Fitting a minibinder to the tuberculosis protein MT1599.1

The surface that this binder covered on MT1599.1, an uncharacterized protein from Mycobacterium tuberculosis, was a patchwork of greasy side chains, exposed backbone and scattered charges. The first helix of the 91-residue minibinder lay along one target strand, its second helix met a target loop, and a long binder loop reached another strand. All the structures and binding outcomes described here came from computation, and none was measured.

Target sequence: MGRHGSRWSRPPCFRVLRLWTYAHRCDLGHTDPLSRRTEMTTTERPTTMCEAFQRTAVMDPDAVALRTPGGNQTMTWRDYAAQVRRVAAGLAGLGVRRGDTVSLMMANRIEFYPLDVGAQHVGATSFSVYNTLPAEQLTYVFDNAGTKVVICEQQYVDRVRASGVPIEHIVCVDGAPPARSR

Starting binder sequence: GEKVDPLKAQAAYVKIRRKLQRMTVDEIEEIIEKHPDAVEEALEIIEENLSDGDVEVKPLDVFELYYILAVGSGTAIGDKKLFDLMNLIFS

Backbone model:
């Protein structure tokens, strides 16, 4: 007996999107959502994406959350949530608060996602910056966004400085903990 | 491909990211369900543009969610302009 549904006429994108909906978007209205989700009663749907993230990490801690093509690098939900917590604490330690903006200027690599989600857990707006923008265009981007912190690969640090925008902190992700580079 | 003014695209991306930050899971799911073709197209573009060593993130690609949200919110950017923005980001 064959299936008749649109379920198999599409790529697996819809299955992936449902997991992503549980995993990747939140508004941190609360100071410490990361520390409290061990309850067995989990029938209530999460309201925010950060709540969805934390619920998934509690429910499926050993499942793979992130992987590179070919599987050379993986991260479980447990490890992902731990990295998110560290990033959130580090950004808060740099003075990042709800409503602040964090720019990410780096490749699509496994380290991007804890940085992005960690900024969201602090209540900041995080966004990627095109890696190819010259310094004068970075000036416009950072001014328009009101960027407080830039997280970037070492190769972009000089260009970020050349933008001339008074970025409070430039955090380099290469060869060191991603929390800061100043 | 069509070229998009990178500064205008970058500003739209920041705006979309701010809106996503404030949305609930149910609101995001509603957008995904209302615009399945746009979501599928966005994910196909992203998958086609992943290189060796890039993270195969399921469902962790933040830009697909931004694309879905912008389409569902009826922003002035529209499907084609968001498609062009995705191509710029992943080129």
């Amino acid at each position: 007996m064959g299936r008749h549904g649109s379920r198999w006429s599409r790529p697996p994108c819809f299955r992936v999107l449902r997991l992503w909906t549980y995993a990747h978007r939140c508004d941190l209205g609360h100071t410490d959502p990361l520390s409290r989700r061990t309850e067995m009663t989990t029938t209530e749907r999460p309201t925010t994406m950060c709540e969805a993230f934390q619920r998934t990490a509690v429910m499926d801690p050993d499942a793979v959350a992130l992987r590179t093509p070919g599987g050379n690098q993986t991260m479980t939900w447990r490890d992902y949530a731990a990295q998110v917590r560290r990033v959130a604490a580090g950004l808060a330690g740099l003075g990042v608060r709800r409503g602040d903006t964090v720019s990410l200027m780096m490749a699509n690599r496994i380290e991007f996602y804890p940085l992005d989600v960690g900024a969201q857990h602090v209540g900041a707006t995080s966004f990627s910056v095109y890696n190819t923008l010259p310094a004068e265009q970075l000036t416009y981007v950072f001014d328009n966004a009101g960027t407080k912190v830039v997280i970037c690969e070492q190769q972009y640090v000089d260009r970020v400085r050349a933008s001339g925008v008074p970025i409070e902190h430039i955090v380099c992700v290469d060869g060191a903990p991603p929390a800061r580079s100043r | 491909g069509e070229k998009v003014d990178p500064l205008k695209a970058q500003a739209a991306y920041v705006k979309i990211r701010r809106k996503l930050q404030r949305m609930t899971v149910d609101e995001i799911e509603e957008i995904i369900e209302k615009h399945p073709d746009a979501v599928e197209e966005a994910l196909e573009i992203i998958e086609e543009n992943l290189s060796d060593g890039d993270v195969e993130v399921k469902p962790l690609d933040v830009f697909e969610l931004y694309y879905i949200l912008a389409v569902g919110s009826g922003t002035a950017i529209g499907d084609k302009k968001l498609f062009d923005l995705m191509n710029l980001i992943f080129s």

A script chose the mutations. Each mutant was built on, and compared with, the best design so far, called the reference.

The first mutant, Q10M+R22D+V57L, left predicted binding about the same. Binder Q10 had hydrogen-bonded to the backbone of target S128 and Y130, whereas methionine offered only nonpolar contact with target F127, Y130 and V141. The binder shifted, bringing D22 against target L28 and L57 against target Y130. These contacts may have offset the lost bonds, and the starting design remained the reference.

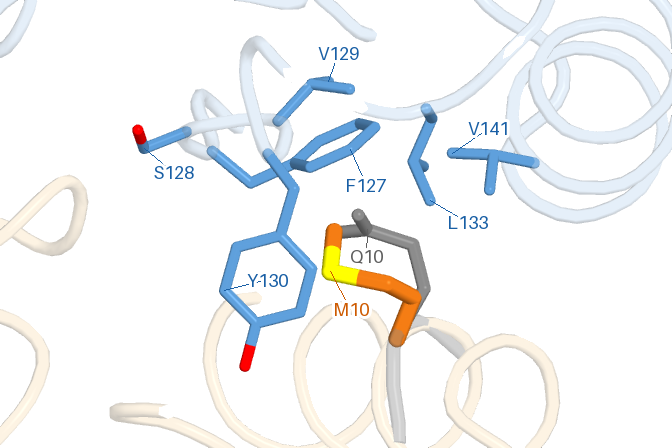
Q10M near target F127, S128, Y130 and V141, with the old side chain in gray, the new one in orange and target residues in blue. Dashes in these pictures mark polar contacts in a single prediction; the discussion ignores those that don't recur across predictions.

With Q21M alone, the modelled interface improved. Glutamine at this first-helix position had bonded to the backbone of target G123. Methionine instead rested against target Q120 and T125, and the binder resettled with its F63 against target M49 and A52. The flexible nonpolar side chain may have allowed a better overall seating. This mutant became the reference.

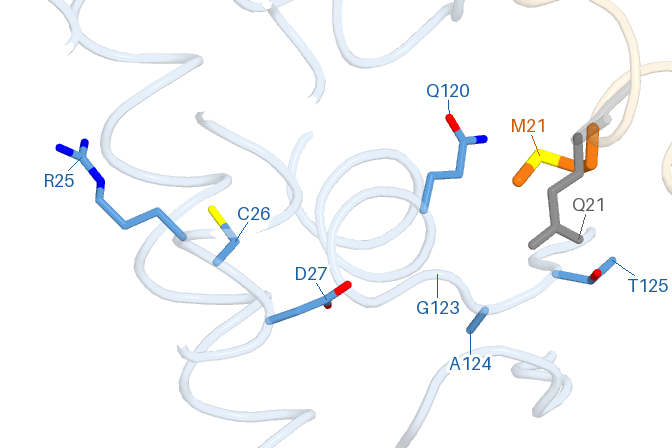
Q21M beside target Q120, G123, A124 and T125.

V57L by itself made no appreciable difference to predicted binding and was dropped. In the binder's long loop, valine had only grazed target A65, L66 and Y113. The binder docked differently with leucine, which just brushed target R18. Neither side chain had much of a hold.

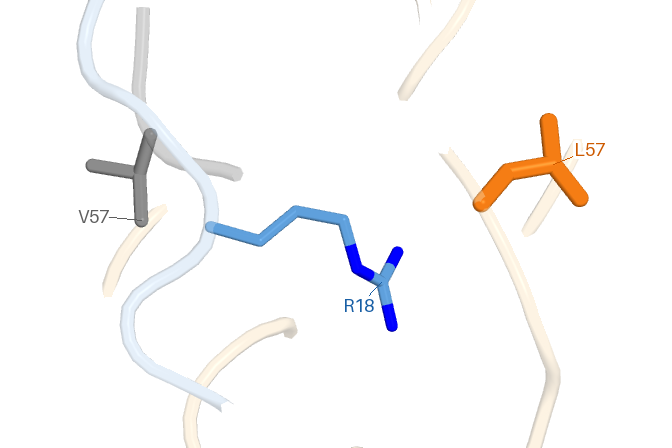
V57L near target R18, with the old binder laid onto the new pose.

V14L+F63H+T75I was expected to bind about as well as the reference. Binder L14 kept target F127 and added A145, while I75 met target N108. In the binder's fourth helix, F63 had nestled among target M49, A52, F53 and W77. Histidine retained W77 and hydrogen-bonded to target T56, trading greasy contact for a polar one. The set was not kept.

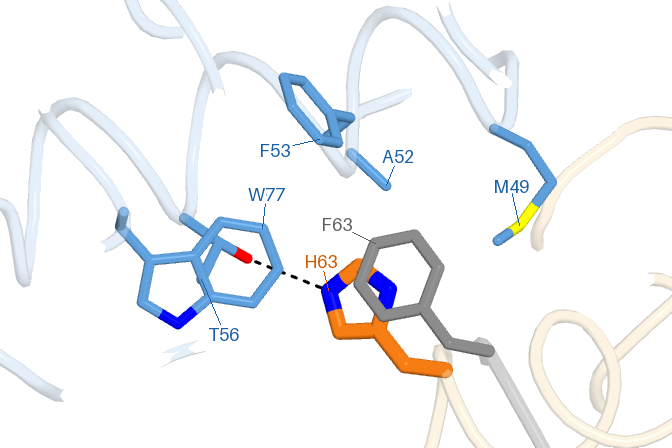
F63H among target M49, A52, F53, T56 and W77.

The modelled interface was no better or worse for D26W+V57Y+V62F+S73Y. Binder D26 gave up its salt bridge to target R45, and tryptophan leaned on that arginine and target Y22 instead. As the binder moved, its F62 also reached Y22, Y57 met target L66, and Y73 found no lasting partner. The added aromatic bulk brought no net benefit.

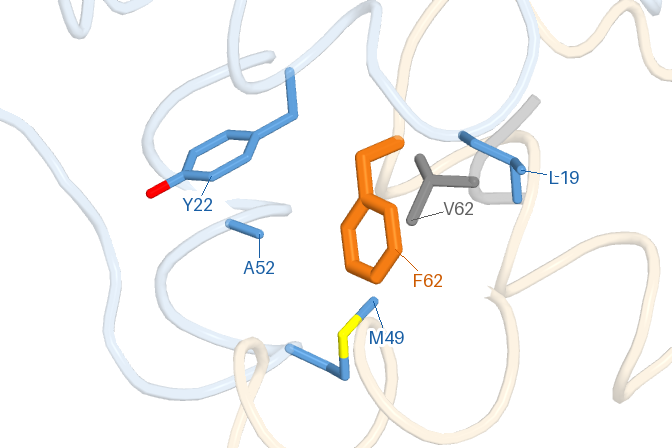
V62F near target L19, Y22, M49 and A52.

S73V was predicted to diminish binding. The serine, in the fourth helix, had sat at the fringe of target S128, V129 and Y130. Valine made no stable contact, and the binder moved, drawing its Q10 and Y13 out of close packing with target Y130. Tyrosine at 73 had also lacked a partner, without an overall penalty, so the cause may have been valine's branched shape, which suits helices poorly.

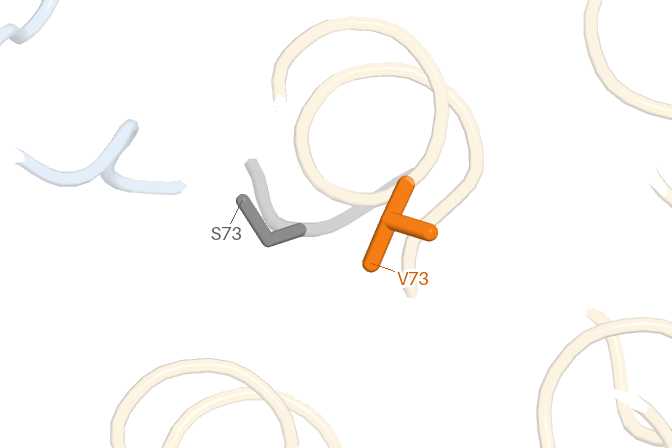
S73V, with the old binder laid onto the new pose and no target residue close enough to draw.

Y66G left the binding prediction essentially unchanged. Removing the ring from the fourth helix erased its contacts with target M49 and Q120, but the binder readjusted and its L20 picked up M49. Tyrosine therefore seemed dispensable here, although glycine offered no advantage and was not adopted.

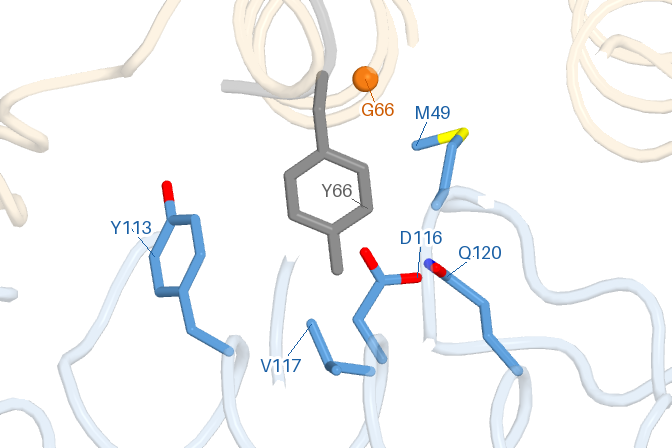
Y66G facing target M49, Y113, D116 and Q120.

Next, L7V+V14L+E40G+A70I came out level with the reference in predicted binding. The shorter binder V7 lost target Y140, L14 again reached target A145, and position 40 stayed out of the interface. Binder I70 preserved alanine's contact with target F112 and its backbone bond to target S128, while adding target Y113. There was apparently room for a moderately larger side chain.

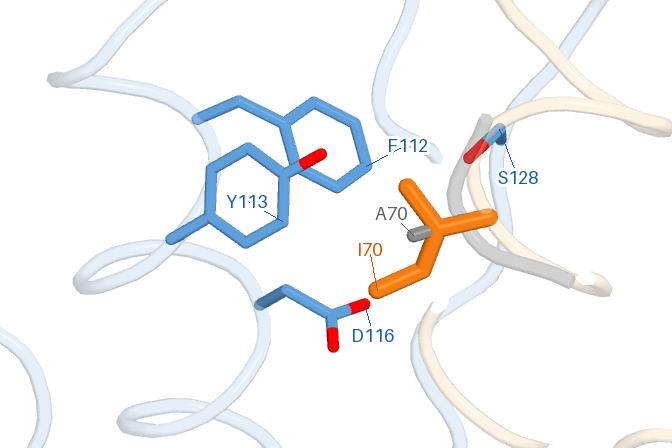
A70I beside target F112, Y113, D116 and S128.

R17K+G53D+V57L+P59A had little effect on modelled binding. Lysine at binder position 17 preserved both the salt bridge to target D116 and the bond to the backbone of target S126, suggesting that either positive side chain could serve. With the binder repositioned, its D53 paired with target R18, L57 touched target L66, and A59 skimmed target R36 and T38. The reference stood.

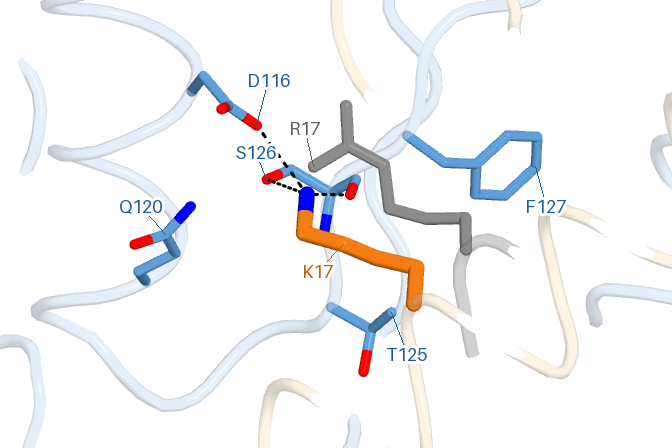
R17K near target D116, S126 and F127.

Under V55Q+P59M+S73V+G74L, the modelled interface deteriorated. Binder V55 had been tucked among target L66, R109, I110 and Y113, with its backbone bonded to target N108. The polar glutamine left that niche, and binder M59 moved into much of the same area. Binder V73 and L74 made no lasting contacts. Losing the valine anchor may have hurt, but S73V had already been harmful alone.

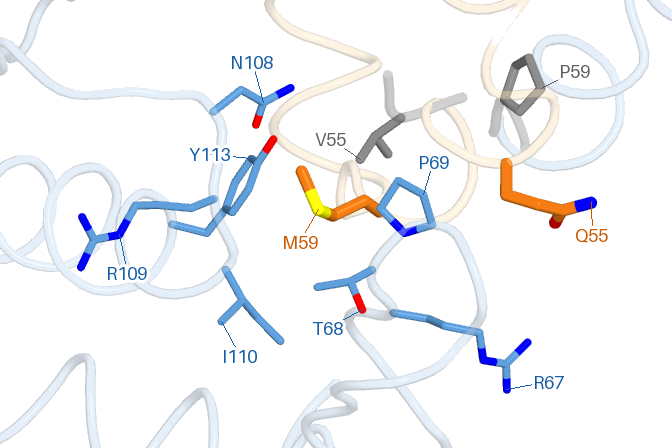
P59M and V55Q near target R67, N108, R109 and Y113, with the old binder laid onto the new pose.

V57L+K58V+F63H+Y66N was predicted to boost binding. In the binder's loop, glancing contacts became closer ones: L57 settled against target L66 and W77, and V58 lay against target V64 and A65, pairing backbone to backbone with the latter. In the fourth helix, H63 bonded to target T56 while keeping most of phenylalanine's neighbours, and N66 hydrogen-bonded to target Q120, which tyrosine had merely leaned on. A snugger loop and better polar pairing may both have contributed. All four mutations joined Q21M in the new reference.

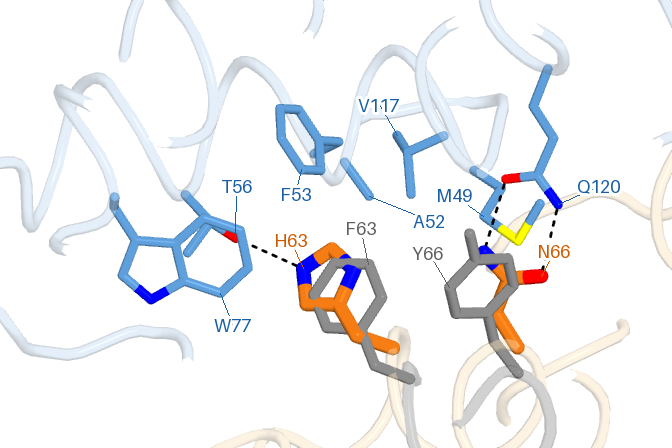
F63H and Y66N among target M49, F53, T56, W77 and Q120.

L7N+S51W+V62Y+A70Y was expected to be a much weaker binder. Binder N7 kept leucine's neighbours, target Q137 and Y140, and W51 found target R180, but neither new tyrosine held a contact. Position 70 lost target F112 and S128, and the displaced binder's R18 let go of target T101 and T125. Tyrosine may have been too large where alanine and isoleucine had fitted, though it was never tried alone.

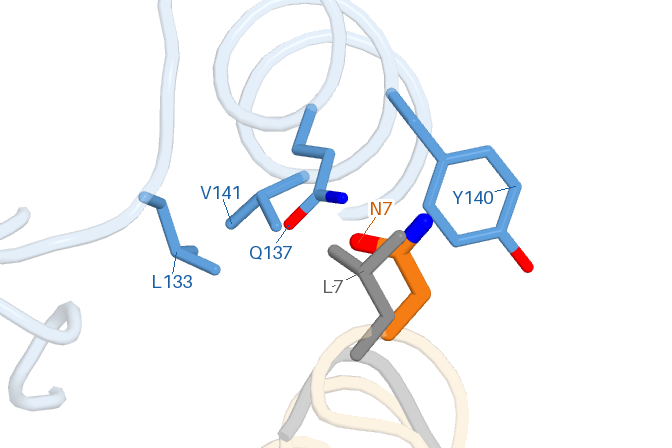
L7N beside target L133, Q137, Y140 and V141.

The reversion M21Q scarcely altered predicted binding. This time glutamine lay against target Q120, as methionine did, and also touched and hydrogen-bonded to target T125. Reaching that patch may have mattered more than which residue did so, and in this background glutamine could reach it. The reference kept M21.

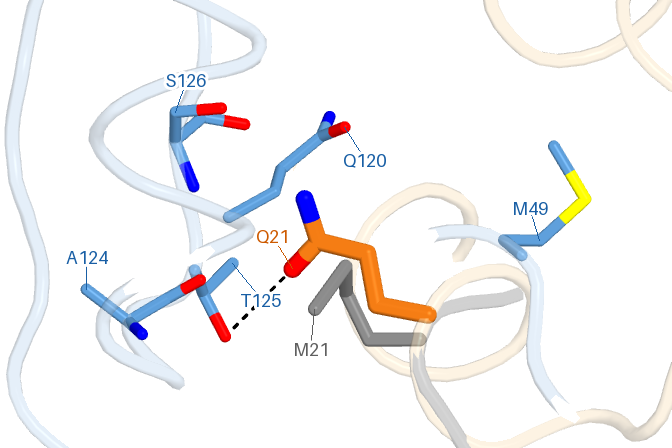
M21Q near target M49, Q120 and T125.

With V25F+D52L+G53Y+I77F, the modelled interface deteriorated sharply. In the second helix, F25 kept valine's backbone bond to target T47 and spread onto target F14, M49 and A52. Binder L52 only grazed target R182, and Y53 met target N108. However, the binder moved, its positions 6 and 77 both lost target Y130, and its R17 lost the backbone of target S126. Extra bulk may have pried it off that stretch, but no single culprit was isolated.

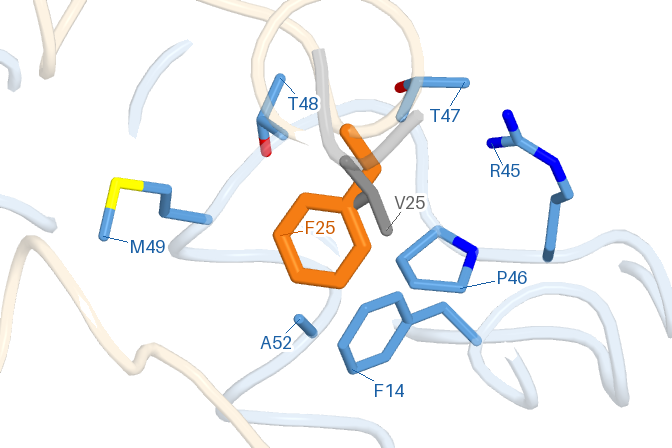
V25F among target F14, P46, T47, M49 and A52.

The triple reversion L57V+V58K+N66Y gave a weaker predicted binder. Binder V57 exchanged target W77 for Y113, and K58 kept only its backbone bond to target A65. Binder Y66 lost the bond to target Q120, though it gained one to D116. Since H63 was still present, F63H alone did not seem to explain the earlier gain, and at least one of its companions mattered.

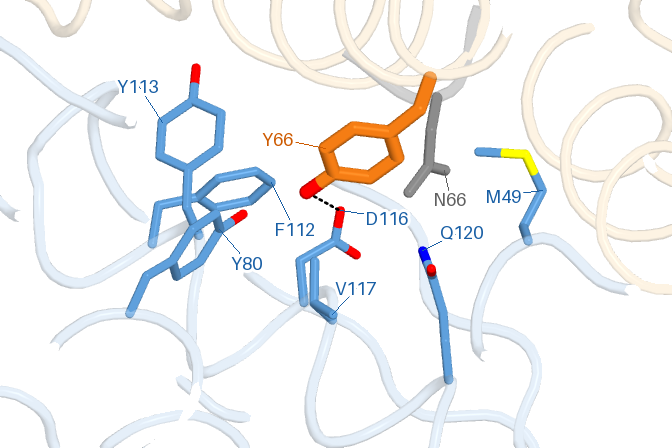
N66Y facing target M49, Y113, D116, V117 and Q120.

Predicted binding held steady with Q10Y+A11N+R18L. Binder Y10 abandoned glutamine's bonds to the backbone of target S128 and Y130 for bonds to target V141, N144 and A145, while N11 bonded to target Y140. Binder L18 stayed against target T125 but could not reproduce arginine's bonds to target T101 and A145. Gains and losses apparently cancelled, and the set was left behind.

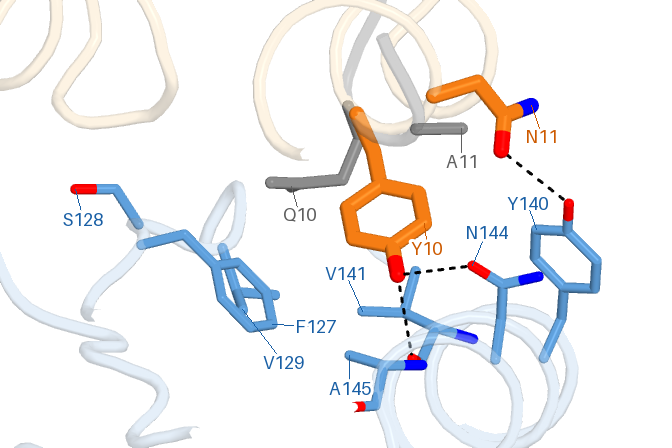
Q10Y and A11N near target F127, Y140, V141, N144 and A145.

V14L+R17K+A70S was expected to be a stronger binder, and it became the reference. Binder L14 and K17 kept their predecessors' partners, including the salt bridge from position 17 to target D116. Binder S70 retained alanine's contacts and added a hydrogen bond to D116, which binder N66 now reached too. A carboxylate can accept several such bonds, making this network a plausible explanation. V14L and R17K had appeared in neutral mutants, but A70S was never isolated, so the credit belonged to the set.

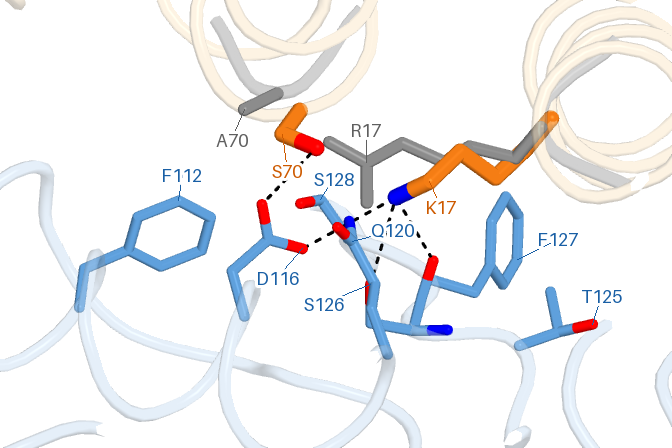
R17K and A70S around target F112, D116, S126 and S128.

G53D+D61H+G74N+I77G neither boosted nor diminished predicted binding. Binder D53 stayed at the edge of the interface and H61 outside it. Binder N74 gained a bond to the backbone of target M106, while G77 replaced isoleucine's nonpolar contact with target Y130 by a hydrogen bond from its own backbone. None of these was carried forward.

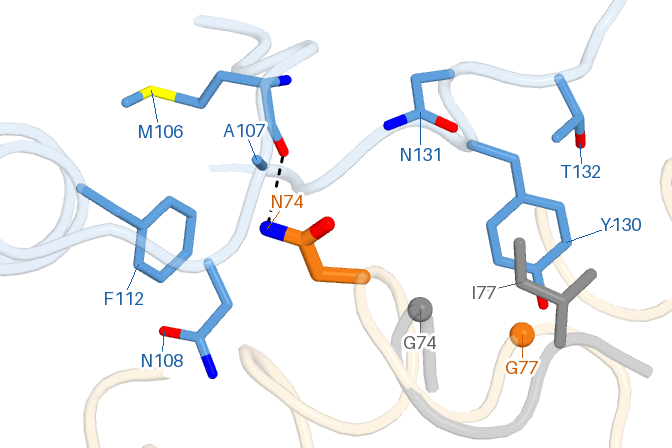
G74N and I77G near target M106, N108 and Y130.

On its own, G53D left the modelled interface about as good as before. Like glycine, aspartate in this binder loop only skirted target T68 and N108, and it found no partner for its charge. Binder H63 regained its bond to target T56 without evident benefit, and the reference was retained.

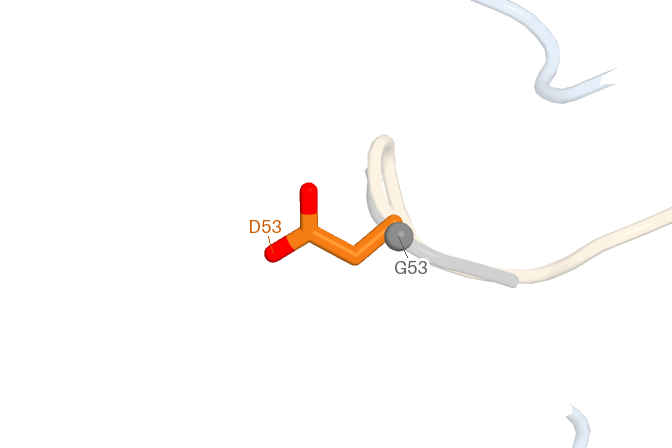
G53D, with no target residue close enough to draw.

The best design overall was therefore V14L+R17K+Q21M+V57L+K58V+F63H+Y66N+A70S. It was predicted to be a far stronger binder than the starting design, and its interface was modelled with confidence.

Final binder sequence: GEKVDPLKAQAAYLKIKRKLMRMTVDEIEEIIEKHPDAVEEALEIIEENLSDGDVELVPLDVHELNYILSVGSGTAIGDKKLFDLMNLIFS

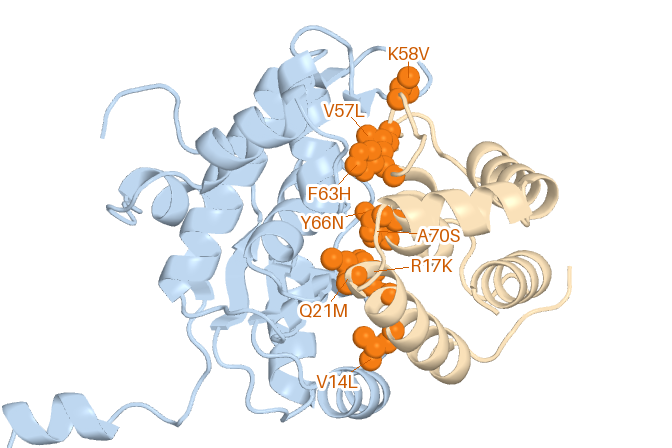
The whole final complex, with the target in pale blue, the binder in pale orange and the side chains that differ from the start as orange spheres.

Taken together, the predictions favored a binder that met target D116 with a positive charge and compact hydrogen-bond donors: lysine or arginine at binder position 17, asparagine at 66 and serine at 70. Along the first helix, they favored a nonpolar residue at 14 against target F127 and a side chain at 21 that reached target Q120. Binder Q10 and R18 bonded to exposed target backbone, though both could be replaced when other contacts formed. In the second helix, V25 held target T47 through its backbone, and acidic residues at 26 and 29 paired with target R45.

In the binder's long loop, the predictions favored modest nonpolar side chains at 55, 57 and 58, covering the area around target L66, W77 and Y113 while the backbone paired with target A65 and R67. A ring at binder position 63 sat against target A52 and F53, and binder P6 and I77 rested on target Y130. The clearest thing to avoid was valine at 73. Glutamine at 55 and large aromatics at 25, 70 or 77 were also suspect, although each was tried only alongside other mutations. Both of the steepest predicted losses came from mutants that added several bulky side chains at once and moved the binder from its seat.